# A Nanobody Against MADS-box Transcription Factor 21: Replacements to Reason Through

The target is MADS-box transcription factor 21 from Dendrobium catenatum.

Target sequence: MGRVKLEIKKIENNINRQVTFSKRRNGLIKKAYELSVLCDIDIALIMFSPSGRLSSFSGRRRIEDVIEKCINMREHDKGGAKLDKMDKDVSWHQF

Starting nanobody, the binder: QVQLVETGGGLVQAGGSLRLSCAASGRASGLVLMAWFRQAPGTEREFVALILKTGITGYADSVKGRFVISRDNDKNMAYLQMNSLKSEDTAIYYCGAARYIPPGDYPVEDIFDYWGQGTQVTVSS

Backbone model:
């Protein structure tokens, strides 16, 4: 049997949506952990469910420390810091 | 020690707008997360919106597209702009704040150590 083409759209059934979120969240966290170790980067994941749950992960640094690192980079740039000071592998995404 | 004070509540007609403010005082510069919750009579307190110190936001489905949370990190303020208000938005609105985001999976309400006293919002039809 051939591979089914997955369409990326909102799952309407609440139970199926929760099951999919849990499985994909766990896989994403596993990949984020691997990335943090293999590439020696600071990473923080914060996932918020509209139903009022929060799922979070970070590697070696606490989540709040990664957040402060991101803020301090931007404040340092705003404060006229030299542009030749290259930032490291800190990133985040908003959905 | 952090104290939160909400302002801006009041009576408003359905379809109208209101802006809530939350002022954080004390050791407020380390608040990585601020949020609004609400509680209507006879119901459990429910999540409305949250905002990280980075500016990243999250919303409950019931308010998405109508409410906008924002914050001013320099002033330690959080705001909730409420548009297209409905009678079901009538509630006491509470500001919450957190210094830490522990890793894991948990109800978002459990993260908040600091709470305001609340401000009443009444939406009349």
């Amino acid at each position: 049997m051939g591979r089914v083409k997955l369409e990326i759209k909102k799952i309407e059934n609440n139970i199926n949506r929760q099951v999919t979120f849990s499985k994909r969240r766990n896989g994403l966290i596993k990949k984020a952990y691997e990335l943090s170790v293999l590439c020696d980067i600071d990473i923080a994941l914060i996932m918020f469910s509209p139903s009022g749950r929060l799922s979070s992960f970070s590697g070696r640094r606490r989540i709040e420390d990664v957040i402060e690192k991101c803020i301090n980079m931007r404040e340092h740039d705003k404060g006229g810091a030299k542009l030749d000071k290259m930032d490291k592998d800190v990133s985040w995404h908003q959905f | 020690q952090v104290q939160l004070v909400e302002t801006g509540g009041g009576l408003v007609q359905a379809g109208g707008s209101l802006r809530l403010s939350c002022a954080a005082s004390g050791r407020a510069s380390g608040l990585v997360l601020m949020a609004w919750f609400r509680q209507a009579p006879g119901t459990e307190r429910e999540f409305v919106a949250l905002i990280l110190k980075t500016g990243i936001t999250g919303y409950a489905d019931s308010v998405k597209g109508r409410f906008v949370i924002s914050r001013d990190n320099d002033k330690n303020m959080a705001y909730l702009q409420m548009n297209s208000l409905k009678s079901e938005d009538t509630a006491i609105y509470y500001c919450g704040a957190a210094r830490y985001i522990p890793p894991g999976d948990y109800p978002v309400e459990d993260i908040f150590d600091y709470w305001g006293q609340g401000t009443q919002v009444t939406v009349s039809s």

Every structure and every verdict on binding here is computed; none has been measured in a laboratory.

## Y106V and P107Y

Does replacing two neighbors in the binder's CDR3, Y106V and P107Y, weaken the interaction between the binder and the target?

Yes, the pair is predicted to weaken it, so the starting design remains the incumbent. Residues are numbered sequentially along each chain, not by an antibody scheme. In the incumbent, the binder's Y106 pairs backbone to backbone with the target's L54, on a strand, and its side chain rests against that leucine. V106 keeps the pairing but loses the side-chain contact. Y107 does gain a hydrogen bond and packing with the target's R53, where P107 sat only loosely nearby, yet the forecast still falls. One inference is that valine, smaller and without a ring, is a poor stand-in for tyrosine.

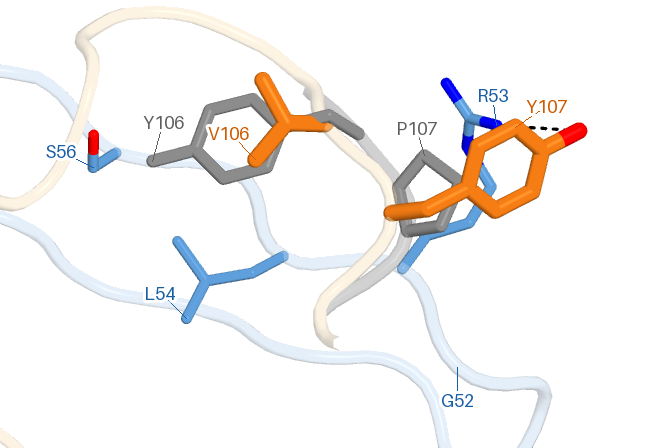
Close-up of Y106V and P107Y beside the target's G52, R53, L54 and S56, with the old side chains in gray, the new ones in orange and the target's residues in blue. Only one of the repeated predictions is pictured each time, with dashes for its possible hydrogen bonds; the text counts only contacts that most of the models share.

## T54I and Y100G

Suppose someone swapped in T54I, in CDR2, together with Y100G, in CDR3. Would that be an upgrade for binding?

Yes, a predicted upgrade, and both replacements are carried forward. The binder's T54 touches the target's I71 and makes a backbone hydrogen bond to R74. I54 keeps that bond and spreads over the target's I67, C70, I71, R74 and W92. At position 100, tyrosine's contact with the target's E64 shrinks to loose proximity with glycine. The binder's V32 also picks up contact with I67. Isoleucine, larger and less polar than threonine, plausibly suits this mostly nonpolar patch, though the two replacements are not tested apart.

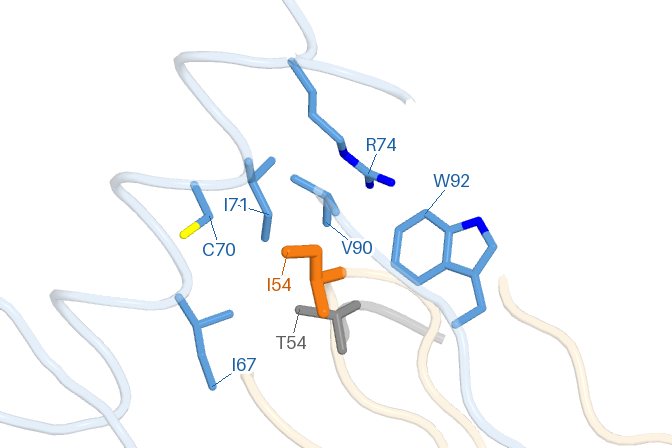
Close-up of T54I with the target's I67, C70, I71, R74, V90 and W92.

## I56F and Y59G

I am working through a panel of designs and would really appreciate your view: do I56F and Y59G, both in CDR2, make the binder stick better to the target?

Yes, the model expects improved binding, and this pair joins the incumbent. The contacts, however, do not explain why. The binder's I56 leans on the target's W92 and F95, whereas F56 shows no lasting contact with the target in the new model. Y59 has no stable partner to lose, and G59 merely comes near the target's F48. The gain is therefore best credited to the pair, with its cause left open.

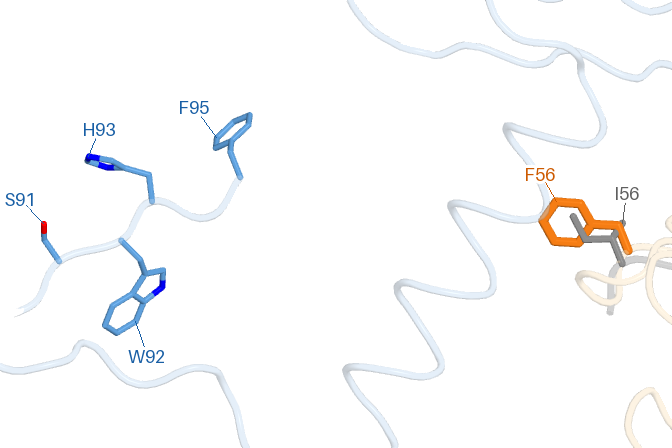
Close-up of I56F with the target's S91, W92, H93 and F95.

## L52G, P103Q and Y106H

Is the trio of L52G, in CDR2, with P103Q and Y106H, in CDR3, likely to be harmful to binding?

Yes, likely harmful by prediction, and the incumbent stands. The binder's L52 packs against the target's I46; G52 has no side chain to do so, which may be part of the cost. Q103 gains packing on the target's S58 and I63, and its side chain hydrogen-bonds with S58. H106 keeps the backbone pairing with L54 but not the packing. The whole pose also shifts: the binder's F56 reaches I46, and D105 and V108 pack on R53, while V32 loses I67, K53 loses its packing on E68, and I54 loses its backbone bond to R74. With so much moving, no single replacement can be blamed.

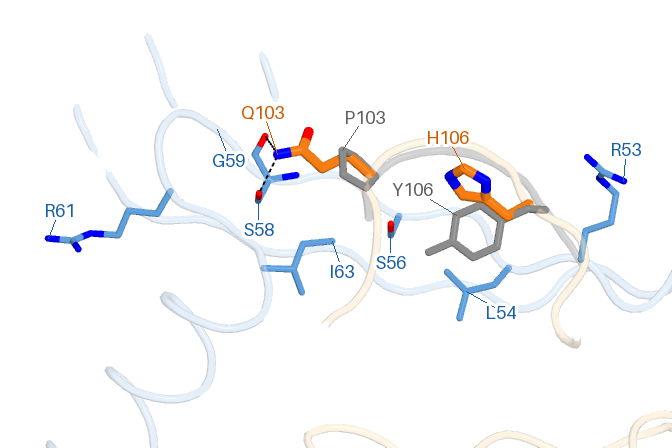
Close-up of P103Q and Y106H with the target's R53, L54, S56, S58, G59, R61 and I63.

## G104S and P107A

In what direction, if any, would G104S and P107A, both in CDR3, move binding to the target?

Downward, and by a large margin in the prediction; neither is kept. In the incumbent, the binder's G104 pairs backbone to backbone with the target's S56, while P107 lies loosely near G52 and R53. The model finds no reliable placement for the altered binder, so there are no new contacts to read. Serine adds a side chain where glycine has none, and a tight fit there could suffer, but P107A changes at the same time.

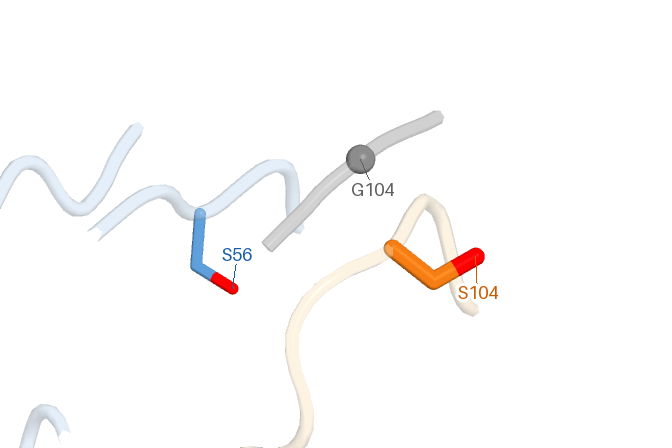
Close-up of G104S with the target's S56.

## I54V, G104V and D105G

Does combining I54V, in CDR2, with G104V and D105G, in CDR3, weaken the interaction between the binder and the target?

Yes, the computed loss is large, and the incumbent is unchanged. Three contributors are altered at once. The binder's I54 packs on the target's I71 and bonds through its backbone to R74; G104 pairs with S56; D105 forms salt bridges with R25 and R53, a hydrogen bond to S55 and a backbone bond to R53. Again the model cannot dock the variant dependably. Losing aspartate's negative charge opposite two arginines is a plausible factor, but the round cannot separate it from the other two changes.

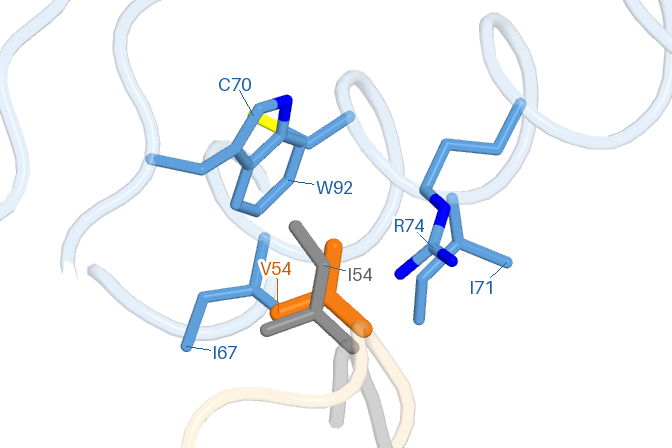
Close-up of I54V with the target's I67, C70, I71, R74 and W92.

## L52M and G59V

Suppose someone swapped in L52M and G59V, both in CDR2. Would that be an upgrade for binding?

No, a predicted downgrade, so the incumbent holds. Locally, little looks wrong: the binder's M52 keeps L52's contact with the target's I46 and adds I67, and V59 stays only loosely near F48, as G59 does. The losses lie elsewhere, where V32 no longer packs on I67 and V108 no longer packs on G52. Those may outweigh the small gain at position 52, though which replacement causes them is unclear.

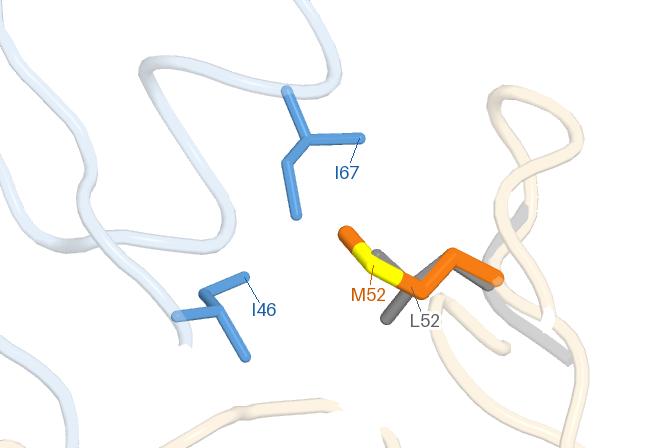
Close-up of L52M with the target's I46 and I67.

## G104K and Y106S

I am working through a panel of designs and would really appreciate your view: do G104K and Y106S, both in CDR3, make the binder stick better to the target?

No, they are predicted to make binding far worse, and they are dropped. Here there is a pose to inspect. The binder's K104 no longer pairs with the target's S56 and only hovers near L54 and S55. S106 retains the backbone pairing with L54 but not the packing. The binder's I101 moves from I63 toward I46 and L54 and gains a backbone bond to S56, while V32 loses I67 and K53 loses its packing on E68. Lysine's long side chain, replacing none at all, may disturb the fit at 104.

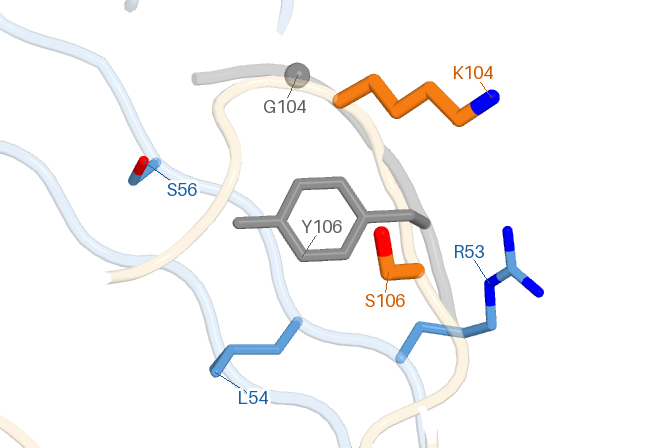
Close-up of G104K and Y106S with the target's R53, L54 and S56.

## P102L and Y106F

Is P102L with Y106F, both in CDR3, likely to be harmful to binding?

No, likely neutral: the forecast is about level, and the incumbent keeps its place. The binder's L102 makes the same backbone hydrogen bond to the target's S56 that P102 does. F106 likewise preserves the backbone pairing with L54, although the side-chain packing there no longer registers, and the binder's P103 gains contact with I63. Phenylalanine keeps tyrosine's aromatic ring, which may help explain why so little changes.

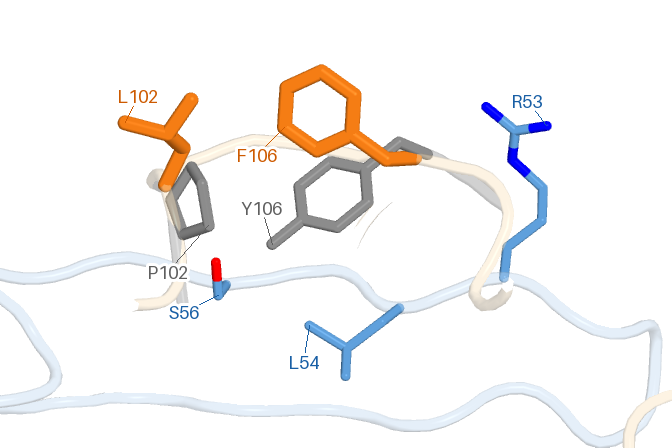
Close-up of P102L and Y106F with the target's R53, L54 and S56.

## I101G and D105E

In what direction, if any, would I101G and D105E, both in CDR3, move binding to the target?

Downward, and steeply, according to the model; the incumbent survives. The binder's I101 packs on the target's I63 and makes a backbone bond to E64, while D105 holds R25 and R53 through salt bridges. No trustworthy pose emerges for the variant. Glycine removes isoleucine's nonpolar side chain, a likely cost. Glutamate keeps the negative charge but is longer, so charge alone evidently does not rescue the pair.

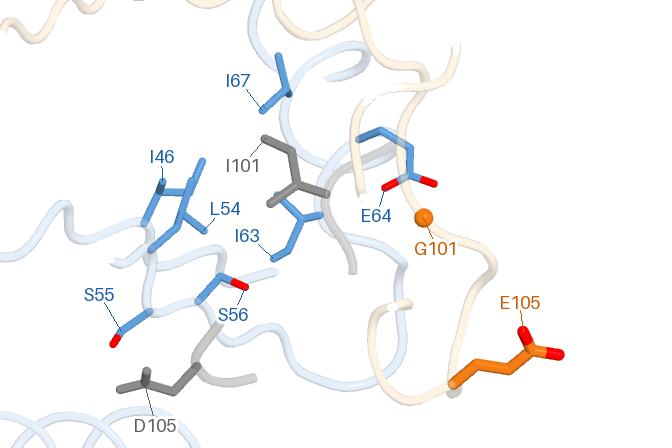
Close-up of I101G and D105E, laid onto the earlier design's pose, with the target's I46, L54, S55, S56, I63, E64 and I67.

## P102L, D105P and Y106G

Does the CDR3 trio of P102L, D105P and Y106G weaken the interaction between the binder and the target?

Yes, the predicted weakening is large, and nothing carries forward. The incumbent's backbone bond from P102 to the target's S56, the salt bridges from D105 to R25 and R53, and Y106's pairing and packing with L54 are all put at risk, and the model offers no dependable pose to show which survive. P102L sat in a neutral pair earlier, so suspicion falls more on the other two. Proline cannot supply aspartate's negative charge, which is one plausible reason.

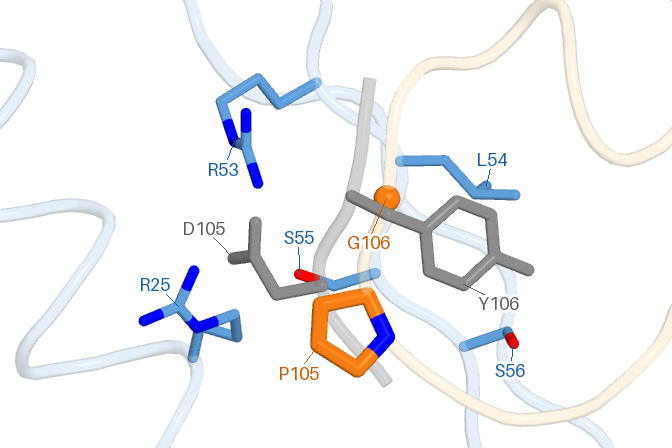
Close-up of D105P and Y106G with the target's R25, R53, L54, S55 and S56.

## V32K and Y106W

Suppose someone swapped in V32K, in CDR1, with Y106W, in CDR3. Would that be an upgrade for binding?

No, a severe downgrade by prediction, and the incumbent remains. The binder's V32 packs on the target's E64 and I67. K32 instead forms a salt bridge with E68, but the binder's K53 loses both its salt bridge and its packing with that same residue. The likely lesson is that one acidic partner is being traded between two lysines, not gained. W106 keeps the backbone pairing with L54 without the packing, while the binder's I111 newly touches L54.

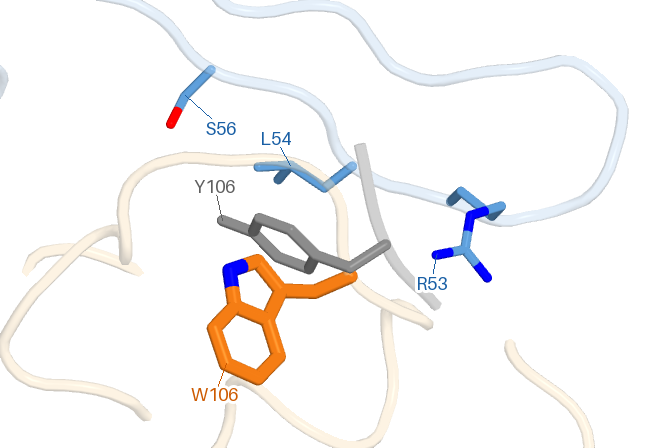
Close-up of Y106W with the target's R53, L54 and S56.

## S29G, T57A and F112M

I am working through a panel of designs and would really appreciate your view: do S29G in CDR1, T57A in CDR2 and F112M in CDR3 make the binder stick better to the target?

Yes, binding is predicted to improve, and all three enter the incumbent. None of the original residues has a lasting contact with the target, and of the new ones only A57 comes even loosely close, to Q94. The visible gains belong to unaltered binder residues: F47 packs on the target's G52, F56 on F48, and Y106 adds a hydrogen bond to S56. These fit the better forecast, but nothing shows which replacement brings them about.

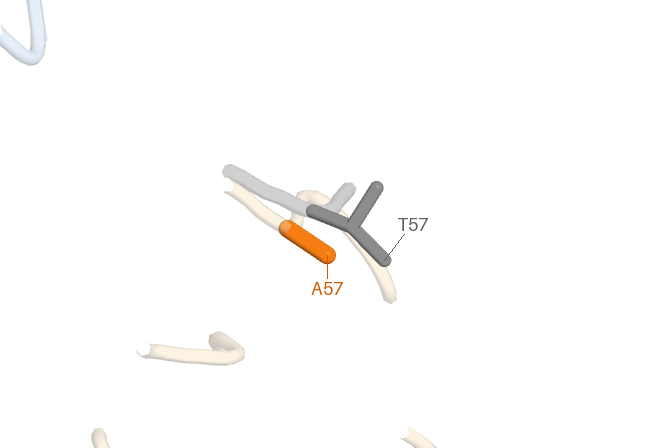
Close-up of T57A, with no target residue close enough to be drawn.

## P103H and V108M

Is P103H with V108M, both in CDR3, likely to be harmful to binding?

Yes, likely harmful in the model's view, and the incumbent stays. The binder's H103 gains a hydrogen bond and packing with the target's S58, plus contact with I63. M108 keeps V108's backbone pairing with G52 and its packing on G52 and L54, but gives up F48. Y106 loses its packing on L54 and its bond to S56, though I111 now touches L54. Methionine's longer side chain may fit less neatly than valine's, but the two replacements are not separated.

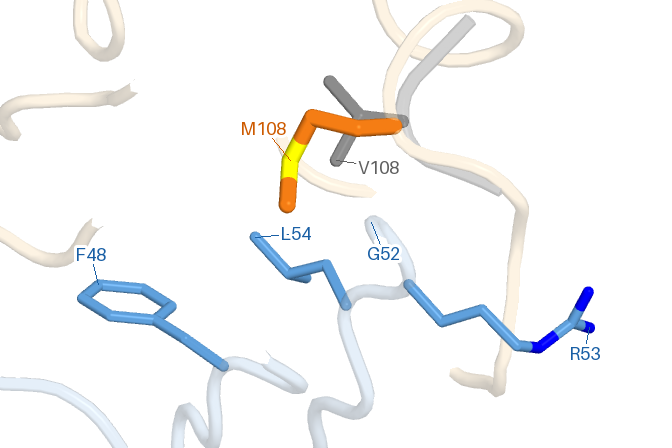
Close-up of V108M with the target's F48, G52, R53 and L54.

## G58Y, R99N and Y106H

In what direction, if any, would G58Y, in CDR2, with R99N and Y106H, in CDR3, move binding to the target?

No clear direction; it is predicted to stay put, and the incumbent is retained. The binder's Y58 now packs on the target's F48, an aromatic contact glycine cannot make. N99 stays loosely near E64, as R99 does. H106 keeps the backbone pairing with L54 but loses the packing and the bond to S56. Elsewhere D105 gains S55 but loses its salt bridge with R53, F47 loses G52, V108 loses its backbone pairing with G52, and I111 gains L54. Gains and losses may roughly cancel.

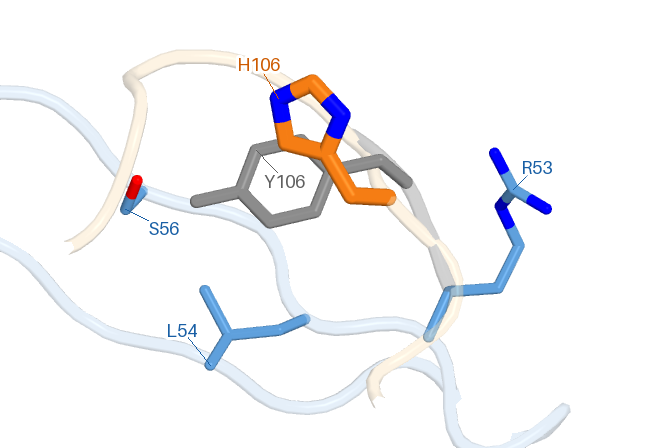
Close-up of Y106H with the target's R53, L54 and S56.

## L52D and I54A

Does putting L52D and I54A into CDR2 weaken the interaction between the binder and the target?

Yes, it is predicted to weaken, and the incumbent is kept. The binder's D52 remains loosely near the target's I46 and I67, just as L52 does in this incumbent. A54 preserves the backbone bond to R74 and the contact with I71 but loses packing on I67 and R74. Alanine's smaller side chain covers less of the patch, a reasonable partial explanation, with L52D possibly adding to the loss.

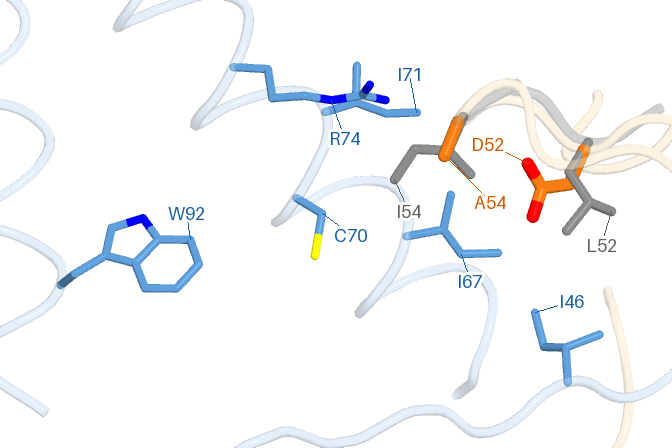
Close-up of L52D and I54A with the target's I46, I67, C70, I71, R74 and W92.

## The best design

The overall best is the incumbent set by S29G, T57A and F112M, which also carries T54I, Y100G, I56F and Y59G. It is predicted to bind far better than the start, with moderate confidence in its modelled interface.

Final nanobody: QVQLVETGGGLVQAGGSLRLSCAASGRAGGLVLMAWFRQAPGTEREFVALILKIGFAGGADSVKGRFVISRDNDKNMAYLQMNSLKSEDTAIYYCGAARGIPPGDYPVEDIMDYWGQGTQVTVSS

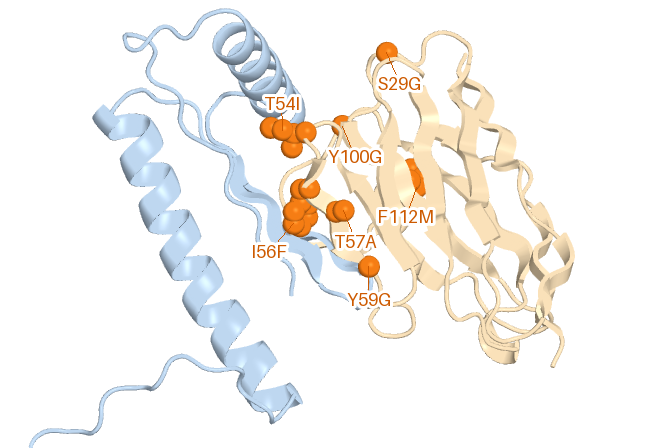
The whole final complex, with the target in pale blue, the binder in pale orange and the side chains that differ from the start as orange spheres.

## What this target wants from a binder

The predictions favor two cooperating surfaces. Against the target's helix, they favor a nonpolar side chain at 54: isoleucine arrives with a gain, while valine and alanine appear only in losing combinations. V32 and I101 add nonpolar contacts, and K53 supplies the positive charge for E68. A second lysine at 32 appears to compete for that partner.

Along the target's strand from G52 to S56, the favored CDR3 keeps its backbone pairings. Glycine at 104 looks valuable, since serine, valine and lysine all accompany large losses. So does aspartate at 105, facing R53: glycine, glutamate and proline each coincide with a collapse. At 106, tyrosine is the safe choice; phenylalanine and, in one of two rounds, histidine come out neutral in company, while valine, serine, glycine and tryptophan sit in losing sets. Valine at 108 is preferable to methionine on the single, paired test available.

Leucine at 52 is worth leaving alone, as glycine, methionine and aspartate all fall in losing combinations. Extra contact with S58 from position 103 has not paid off in either round that gains it. Most replacements travel in groups, so these are leanings, not isolated effects. The gains involving positions 56 and 57 also warn that a better forecast need not come with an obvious new contact at the altered residue.